Reading an antibody interface with a Cupriavidus DUF2188 protein

The starting design is an antibody Fv, made of a VH and a VL chain, modelled against a DUF2188 domain-containing protein from Cupriavidus.

Target sequence: MVGHNVHVVPAGDRWAVVADGGHGRETFRTQEEAVASGTEKARQREVDLFVHGRDGQTRARNSYGQDPHNIRGRPM

Starting design: VH: EVQLVESGGGLVQPGGSLRLSCAASGFTSRFFPAHWVRQAPGKGLEWVASIDPYDGKTYYADSVKGRFTISADTSKNTAYLQMNSLRAEDTAVYYCARSTLIGGFSYIFYWGQGTLVTVSS VL: DIQMTQSPSSLSASVGDRVTITCRASQSIENNLAWYQQKPGKAPKLLIYSADLLRSGVPSRFSGSRSGTDFTLTISSLQPEDFATYYCQQSDSSSGLTFGQGTKVEIK

All structures and binding outcomes here are computed predictions, with no experiment behind them. Numbering is sequential along each chain, and antibody residues are marked VH or VL.

At the start, CDR-H1 lies against target Gln57 to Arg59, while CDR-H3 reaches target His7, Val9, Gly21 and the loop around Asp55 and Gly56. CDR-L1 meets the target's Gly21 to His23 loop. CDR-L2 and the neighbouring framework cover target Val9, Pro10, Gly12, Ala16, Arg25 and Arg54. Each round alters the best design so far, called the incumbent.

In round 1, what does VH F27P + VH G103A + VL Y49K + VL L54I do?

Result: Computed binding goes down sharply. In the incumbent, VH Gly103 hydrogen-bonds through its backbone to target His7, and VL Tyr49 rests on target Val9 while bonding to the Pro10 backbone. VL Leu54 shares a backbone hydrogen bond with target Gly12, and VH Phe27 only grazes target Gln57. The variant cannot be placed reliably. A charge beside valine or a restricted loop backbone could be responsible, but no change is isolated.

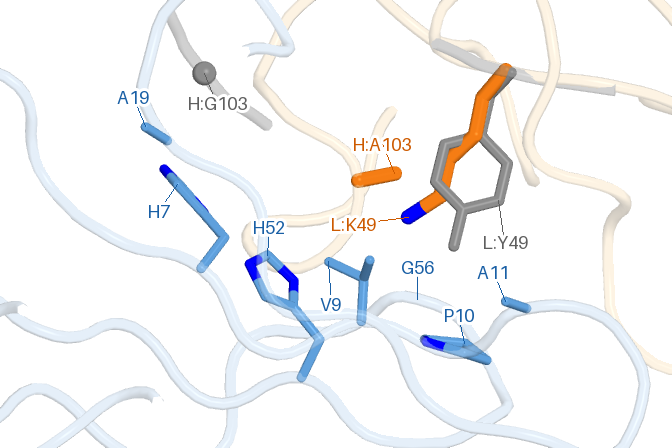
VH G103A and VL Y49K are overlaid on the incumbent's pose near target His7, Val9 and Pro10, with old side chains gray, new ones orange and target residues blue. Here and below, any dashes link polar atoms that lie close in one sampled model; the text follows the consensus of the predictions, so the two can differ.

How does VH F31W fare in round 2?

Result: It ranks lower. VH Phe31, in CDR-H1, has no lasting contact with the target, and with tryptophan the docking becomes uncertain. The contacts do not explain the decline.

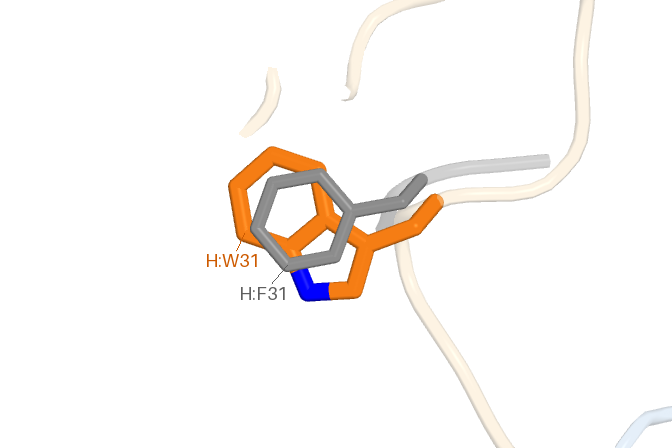
VH F31W is overlaid on the incumbent's pose, with no target residue near enough to draw.

Round 3 brings VL S50L to CDR-L2. What follows?

Result: The modelled interaction gets stronger, and this variant becomes the incumbent. The serine's backbone hydrogen bond to target Arg25 gives way to leucine packing against target Val18. Covering this nonpolar strand residue plausibly outweighs the contacts CDR-L1 loses at target Gly21 and Gly22. VH Phe109 also gains packing against target Asp55.

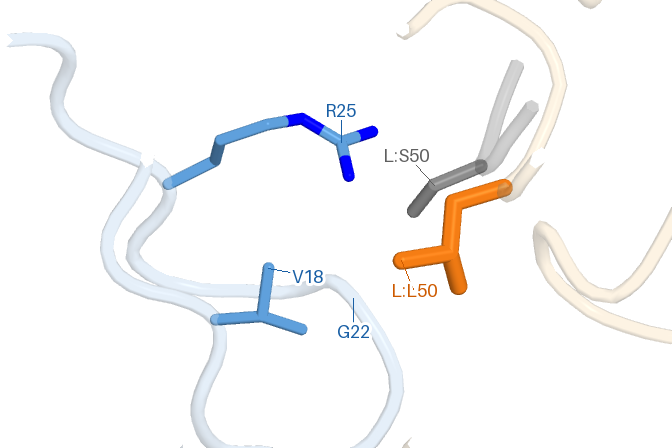
VL S50L is shown with target Val18, Gly22 and Arg25.

What comes of VL L54N in round 4?

Result: It outperforms the incumbent in silico and is carried forward. Leucine and asparagine make the same backbone-to-backbone hydrogen bond with target Gly12, so the contacts leave the gain unexplained.

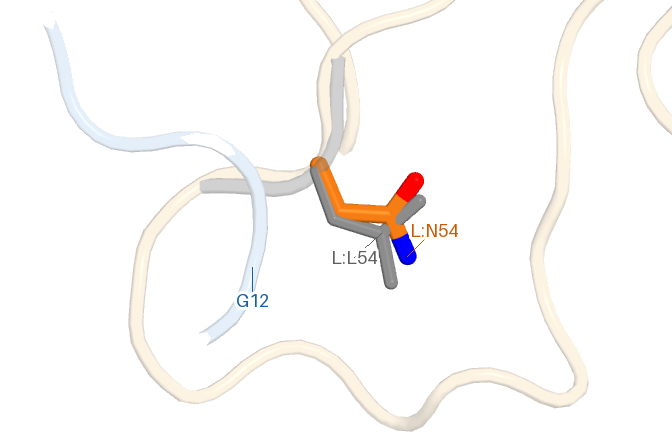
VL L54N appears beside target Gly12.

Round 5 shortens a CDR-H1 side chain with VH F32A. What is the effect?

Result: The change is predicted to be neutral and is not kept. The phenylalanine lies against target Gln57, whereas alanine merely brushes target Arg74. VH Thr28 also stops packing against Gln57, which suggests that this packing is dispensable.

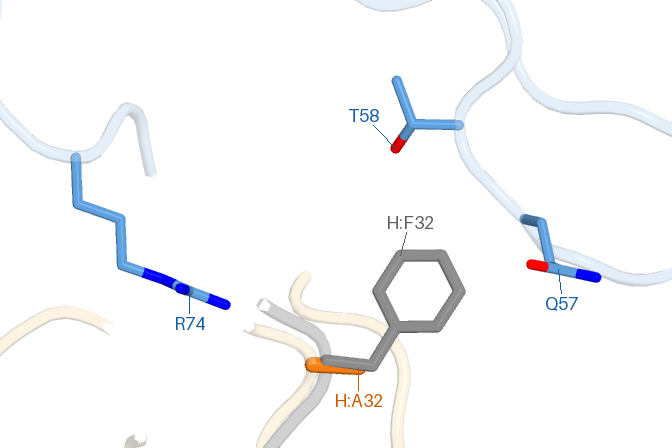
VH F32A is drawn with target Gln57, Thr58 and Arg74.

Where does VH Y54V + VH T100S + VL D52W + VL S56Y rank in round 6?

Result: It ranks higher, and all four changes enter the incumbent. VL Trp52 trades a salt bridge with target Arg25 for packing against Arg25 and Thr27. VL Tyr56 keeps the serine's contact with target Arg54 and also reaches Asp13. Aromatic rings can lie along arginine side chains, which may suit both sites.

The pose shifts, and VH Ser100 bonds to the backbone of target Asp55 while resting on Gly56, the threonine's former hydrogen-bond partner. VH Val54 gives up the tyrosine's contacts with target Gly73 to Pro75, CDR-H1 loses contacts with target Gln57, and VH Ile102 gains target His52. No single change can take the credit.

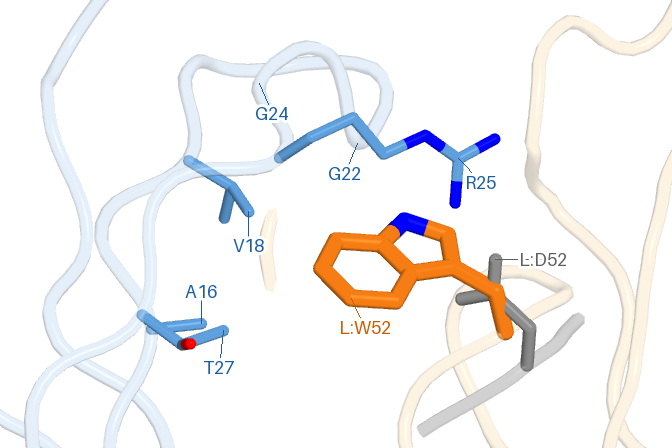
VL D52W is shown near target Val18, Arg25 and Thr27.

Round 7 tries VL Y49W in the framework. How does the larger ring do?

Result: Computed binding goes down. Tryptophan retains the contacts with target Val9 and Pro10 and adds Gly56, but the antibody moves. Despite new contacts elsewhere, VH Ser100 loses its bond to target Asp55 and VL Leu53 leaves target Val9. The extra bulk may disturb the surrounding fit.

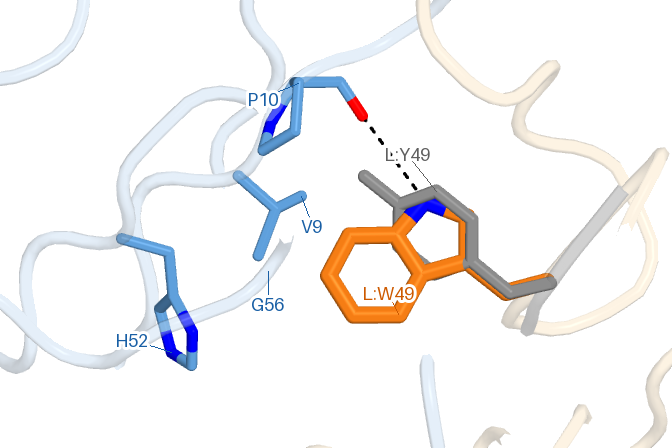
VL Y49W appears with target Val9, Pro10, His52 and Gly56.

What does VL S93Y, in CDR-L3, do in round 8?

Result: The ranking is essentially unchanged, so the incumbent stays. Neither serine nor tyrosine touches the target consistently, which probably leaves the ring little to contribute.

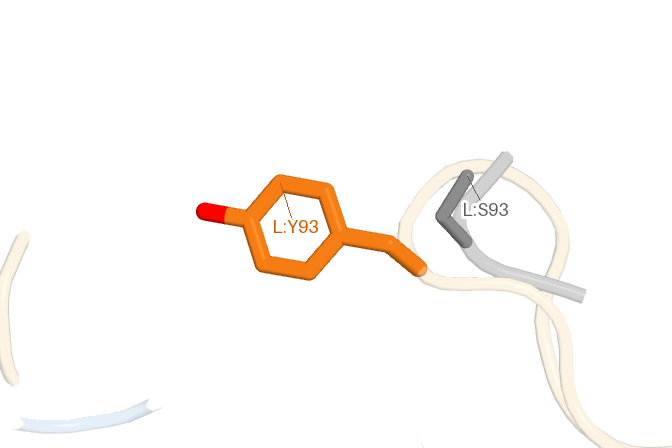
VL S93Y is shown with no target residue in drawing range.

Round 9 combines VH F32R + VL N31Q + VL Y49N + VL R55Q. What is predicted?

Result: The set is predicted to be strongly deleterious, and no dependable pose emerges. In the incumbent, VL Asn31 hydrogen-bonds to the backbone of target Gly21 and Gly22, VL Tyr49 covers target Val9, VH Phe32 meets target Gln57, and VL Arg55 skims target Gly12. Lengthening the asparagine or removing the tyrosine ring could spoil a close fit, though the effects cannot be separated.

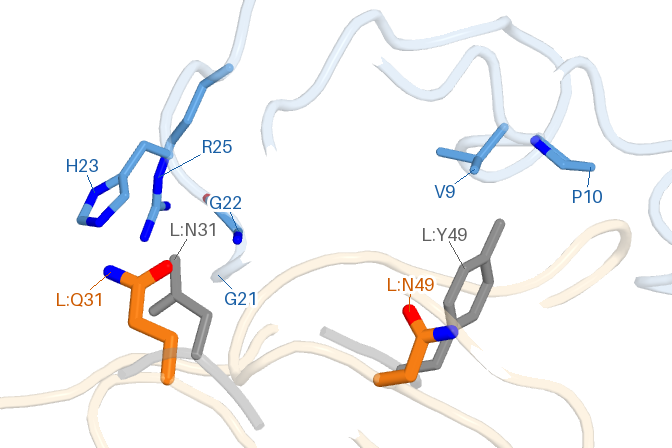
VL N31Q and VL Y49N are drawn with target Val9, Pro10, Gly21 and Gly22.

Round 10 applies VH F31W to the current incumbent. How does it compare?

Result: It ranks about level and is not adopted. Neither ring holds a steady target contact. The same change ranks lower in round 2, so its effect appears to depend on the surrounding design.

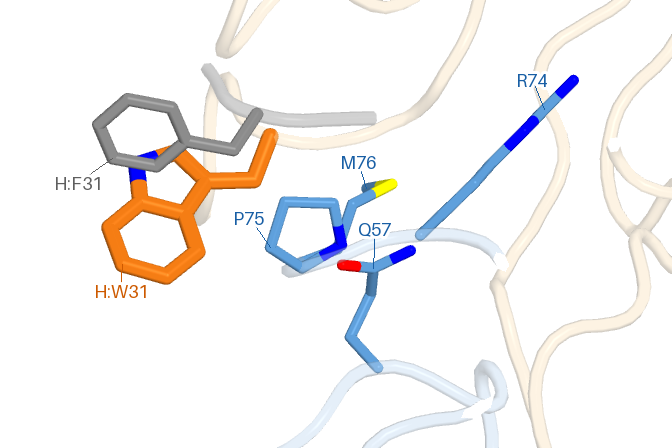
VH F31W is shown with target Gln57, Arg74, Pro75 and Met76.

What about VH F27L in round 11?

Result: Computed binding holds steady, and the incumbent remains. Both side chains are hydrophobic and neither engages the target, consistent with a tolerated swap in CDR-H1.

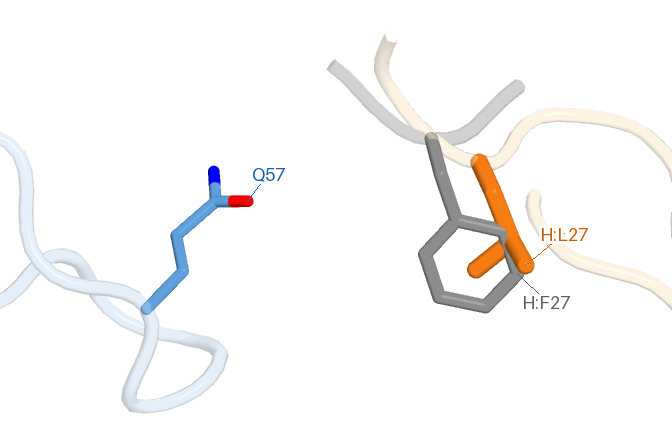
VH F27L appears with target Gln57.

Round 12 puts VH F109K into CDR-H3. What happens?

Result: The modelled interaction gets much weaker. Phenylalanine lies against target Asp55 and Gly56, while the lysine variant finds no convincing placement. Although lysine might seem a natural partner for aspartate, this loop probably favors a broad ring against its backbone over a flexible, charged chain.

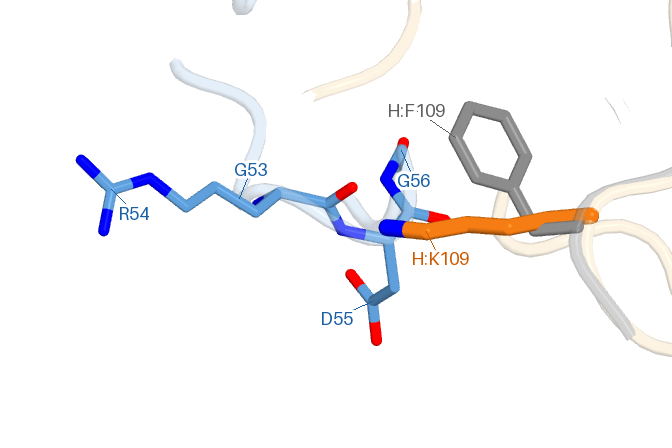
VH F109K is overlaid on the incumbent's pose beside target Gly53, Arg54, Asp55 and Gly56.

How does VH F32Y + VL N31D + VL N54L + VL Y56S perform in round 13?

Result: It underperforms in silico by a wide margin. VL Asp31 forms a salt bridge with target Arg25 in place of the asparagine's bonds to Gly21 and Gly22. VL Ser56 hydrogen-bonds to target Arg54 but no longer reaches Asp13. VL Leu54 keeps the bond to target Gly12 while undoing round 4, and VH Tyr32 adds a bond to the target's Thr58 backbone. The new polar contacts apparently fail to repay what is lost.

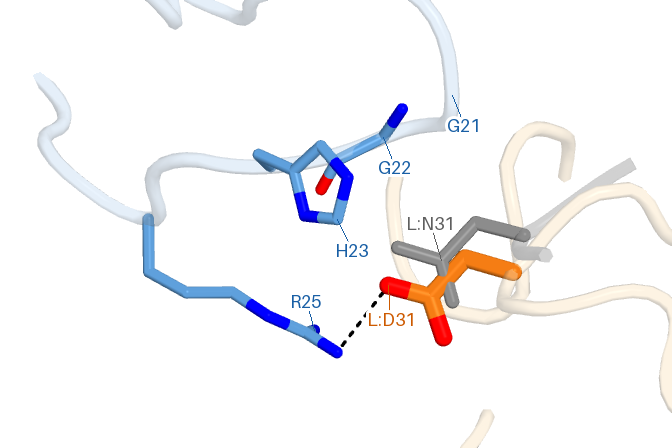
VL N31D is drawn with target Gly21, Gly22, His23 and Arg25.

Round 14 lengthens a CDR-H3 side chain with VH S100Q. Where does it rank?

Result: It ranks below the incumbent. Glutamine lies against target Gly56 and Gln57 but lacks the serine's bond to the Asp55 backbone. The pose moves, and although VH Tyr110 picks up that bond, VL Asn31 loses its link to target Gly21 and VL Leu53 leaves target Val9. A short hydroxyl side chain seems to fit this loop better.

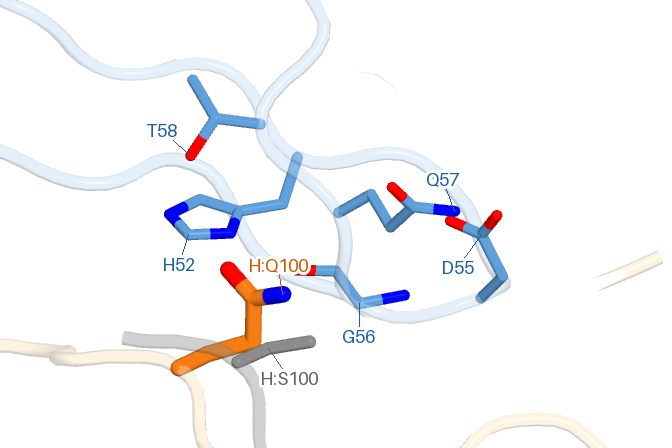
VH S100Q is shown among target His52, Asp55, Gly56 and Gln57.

What follows from VH V54G + VH F105L + VL N31D + VL N54I in round 15?

Result: The modelled interaction weakens. Neither VH position has a stable target contact before or after, and VL Ile54 preserves the bond to target Gly12. VL Asp31 again swaps target Gly21 and Gly22 for Arg25, while the shifted pose costs CDR-H3 contacts with target Asp55 and His52. As in round 13, both VL asparagines are replaced together, so either loss could matter.

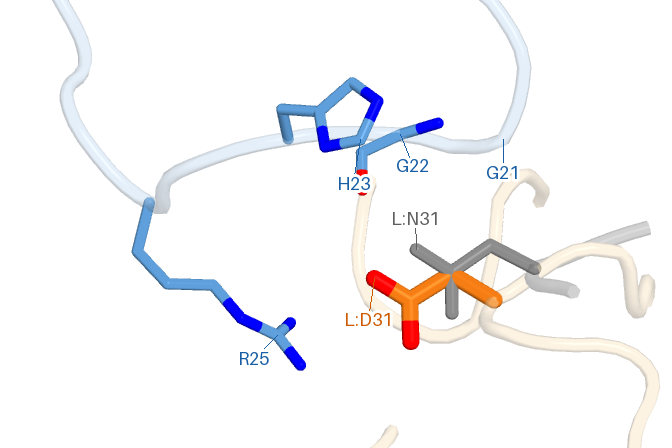
VL N31D appears near target Gly21, Gly22, His23 and Arg25.

Round 16 turns to CDR-H2 with VH D52Y. What is the outcome?

Result: Computed binding falls steeply. Aspartate forms a salt bridge with target Arg74, whereas tyrosine only leans against it. The antibody repositions, taking VH Ser100 off target Asp55 and Gly56, and VH Ile102 off target His52. At this arginine, charge pairing may help anchor the whole pose.

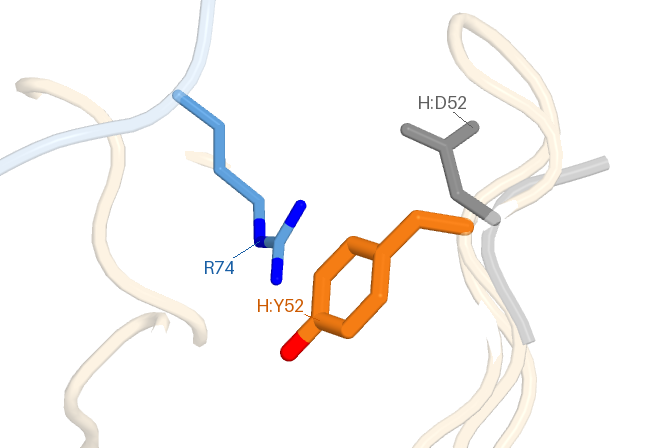
VH D52Y is shown with target Arg74, the incumbent overlaid on the variant's pose.

In round 17, how does VH F32Y + VH V54Y + VL W52D + VL Y56S compare?

Result: It underperforms in silico. VL Asp52 recovers the salt bridge to target Arg25, VH Tyr54 returns to target Gly73 and Arg74, and VH Tyr32 bonds to the target's Thr58 backbone. However, the VL rings that reach target Thr27 and Asp13 are gone, and the pose shifts. VH Ser100, though retained, switches its bond from target Asp55 to Gly56, suggesting that its placement depends on the rest of the interface.

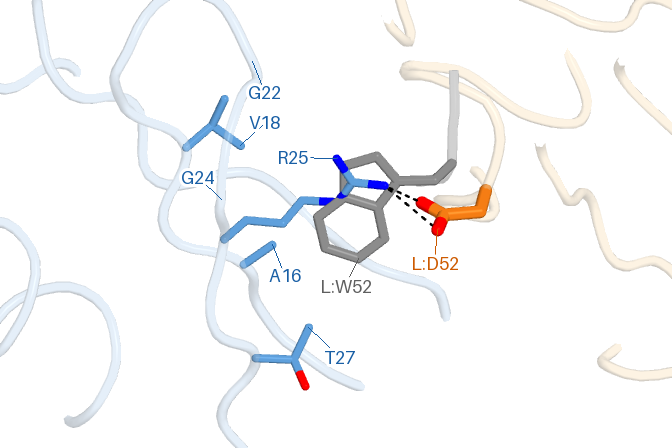
VL W52D is drawn near target Val18, Arg25 and Thr27.

What does VH I102K, in CDR-H3, do in round 18?

Result: It is predicted to be highly deleterious. Isoleucine sits against target His52, while lysine finds no steady partner. The pose moves, and VH Ser100 loses target Asp55 and Gly56. A nonpolar side chain on this strand probably helps seat the loop.

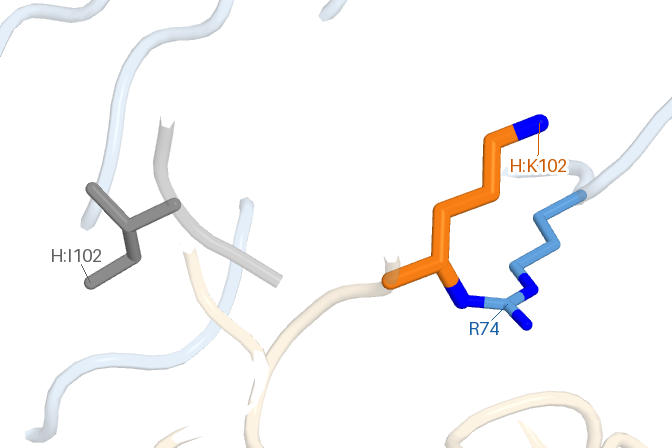
VH I102K is shown with target Arg74, the incumbent overlaid on the variant's pose.

The overall best is the round 6 design, carrying VH Y54V + VH T100S + VL S50L + VL D52W + VL L54N + VL S56Y. It ranks far higher than the start, and its interface is predicted with moderate confidence.

Final design: VH: EVQLVESGGGLVQPGGSLRLSCAASGFTSRFFPAHWVRQAPGKGLEWVASIDPVDGKTYYADSVKGRFTISADTSKNTAYLQMNSLRAEDTAVYYCARSSLIGGFSYIFYWGQGTLVTVSS VL: DIQMTQSPSSLSASVGDRVTITCRASQSIENNLAWYQQKPGKAPKLLIYLAWLNRYGVPSRFSGSRSGTDFTLTISSLQPEDFATYYCQQSDSSSGLTFGQGTKVEIK

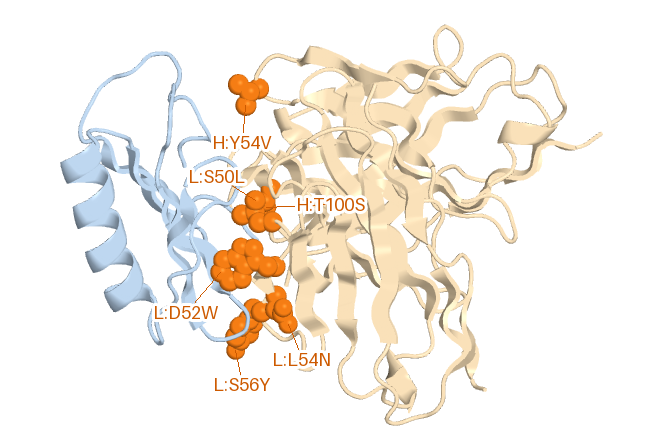
The whole final complex is shown with the target pale blue, the antibody pale orange and side chains that differ from the start as orange spheres.

On VH, the predictions favor uncharged CDR-H3 side chains against target His52 to Gly56: small, polar Ser100, aliphatic Ile102 and aromatic Phe109. They also favor acidic VH Asp52 opposite target Arg74. The ring of VH Phe32 appears dispensable.

On VL, they favor Tyr49 over target Val9 and Pro10, along with Leu50 and Asn54. Each of the latter improves the ranking as a single change, although the leucine's contact with target Val18 is not evident in the final model. VL Asn31 at the target's glycine-rich loop, and aromatic VL Trp52 and Tyr56 at target Arg25 and Arg54, also look favorable, but only on evidence from combined changes.

The predictions argue against lysine at VH 102 or 109, a long side chain at VH 100, a larger ring at VL 49, and replacing the acid at VH 52 with a ring. They also caution against gaining a salt bridge to target Arg25 at the cost of aromatic packing or of hydrogen bonds to the target's backbone.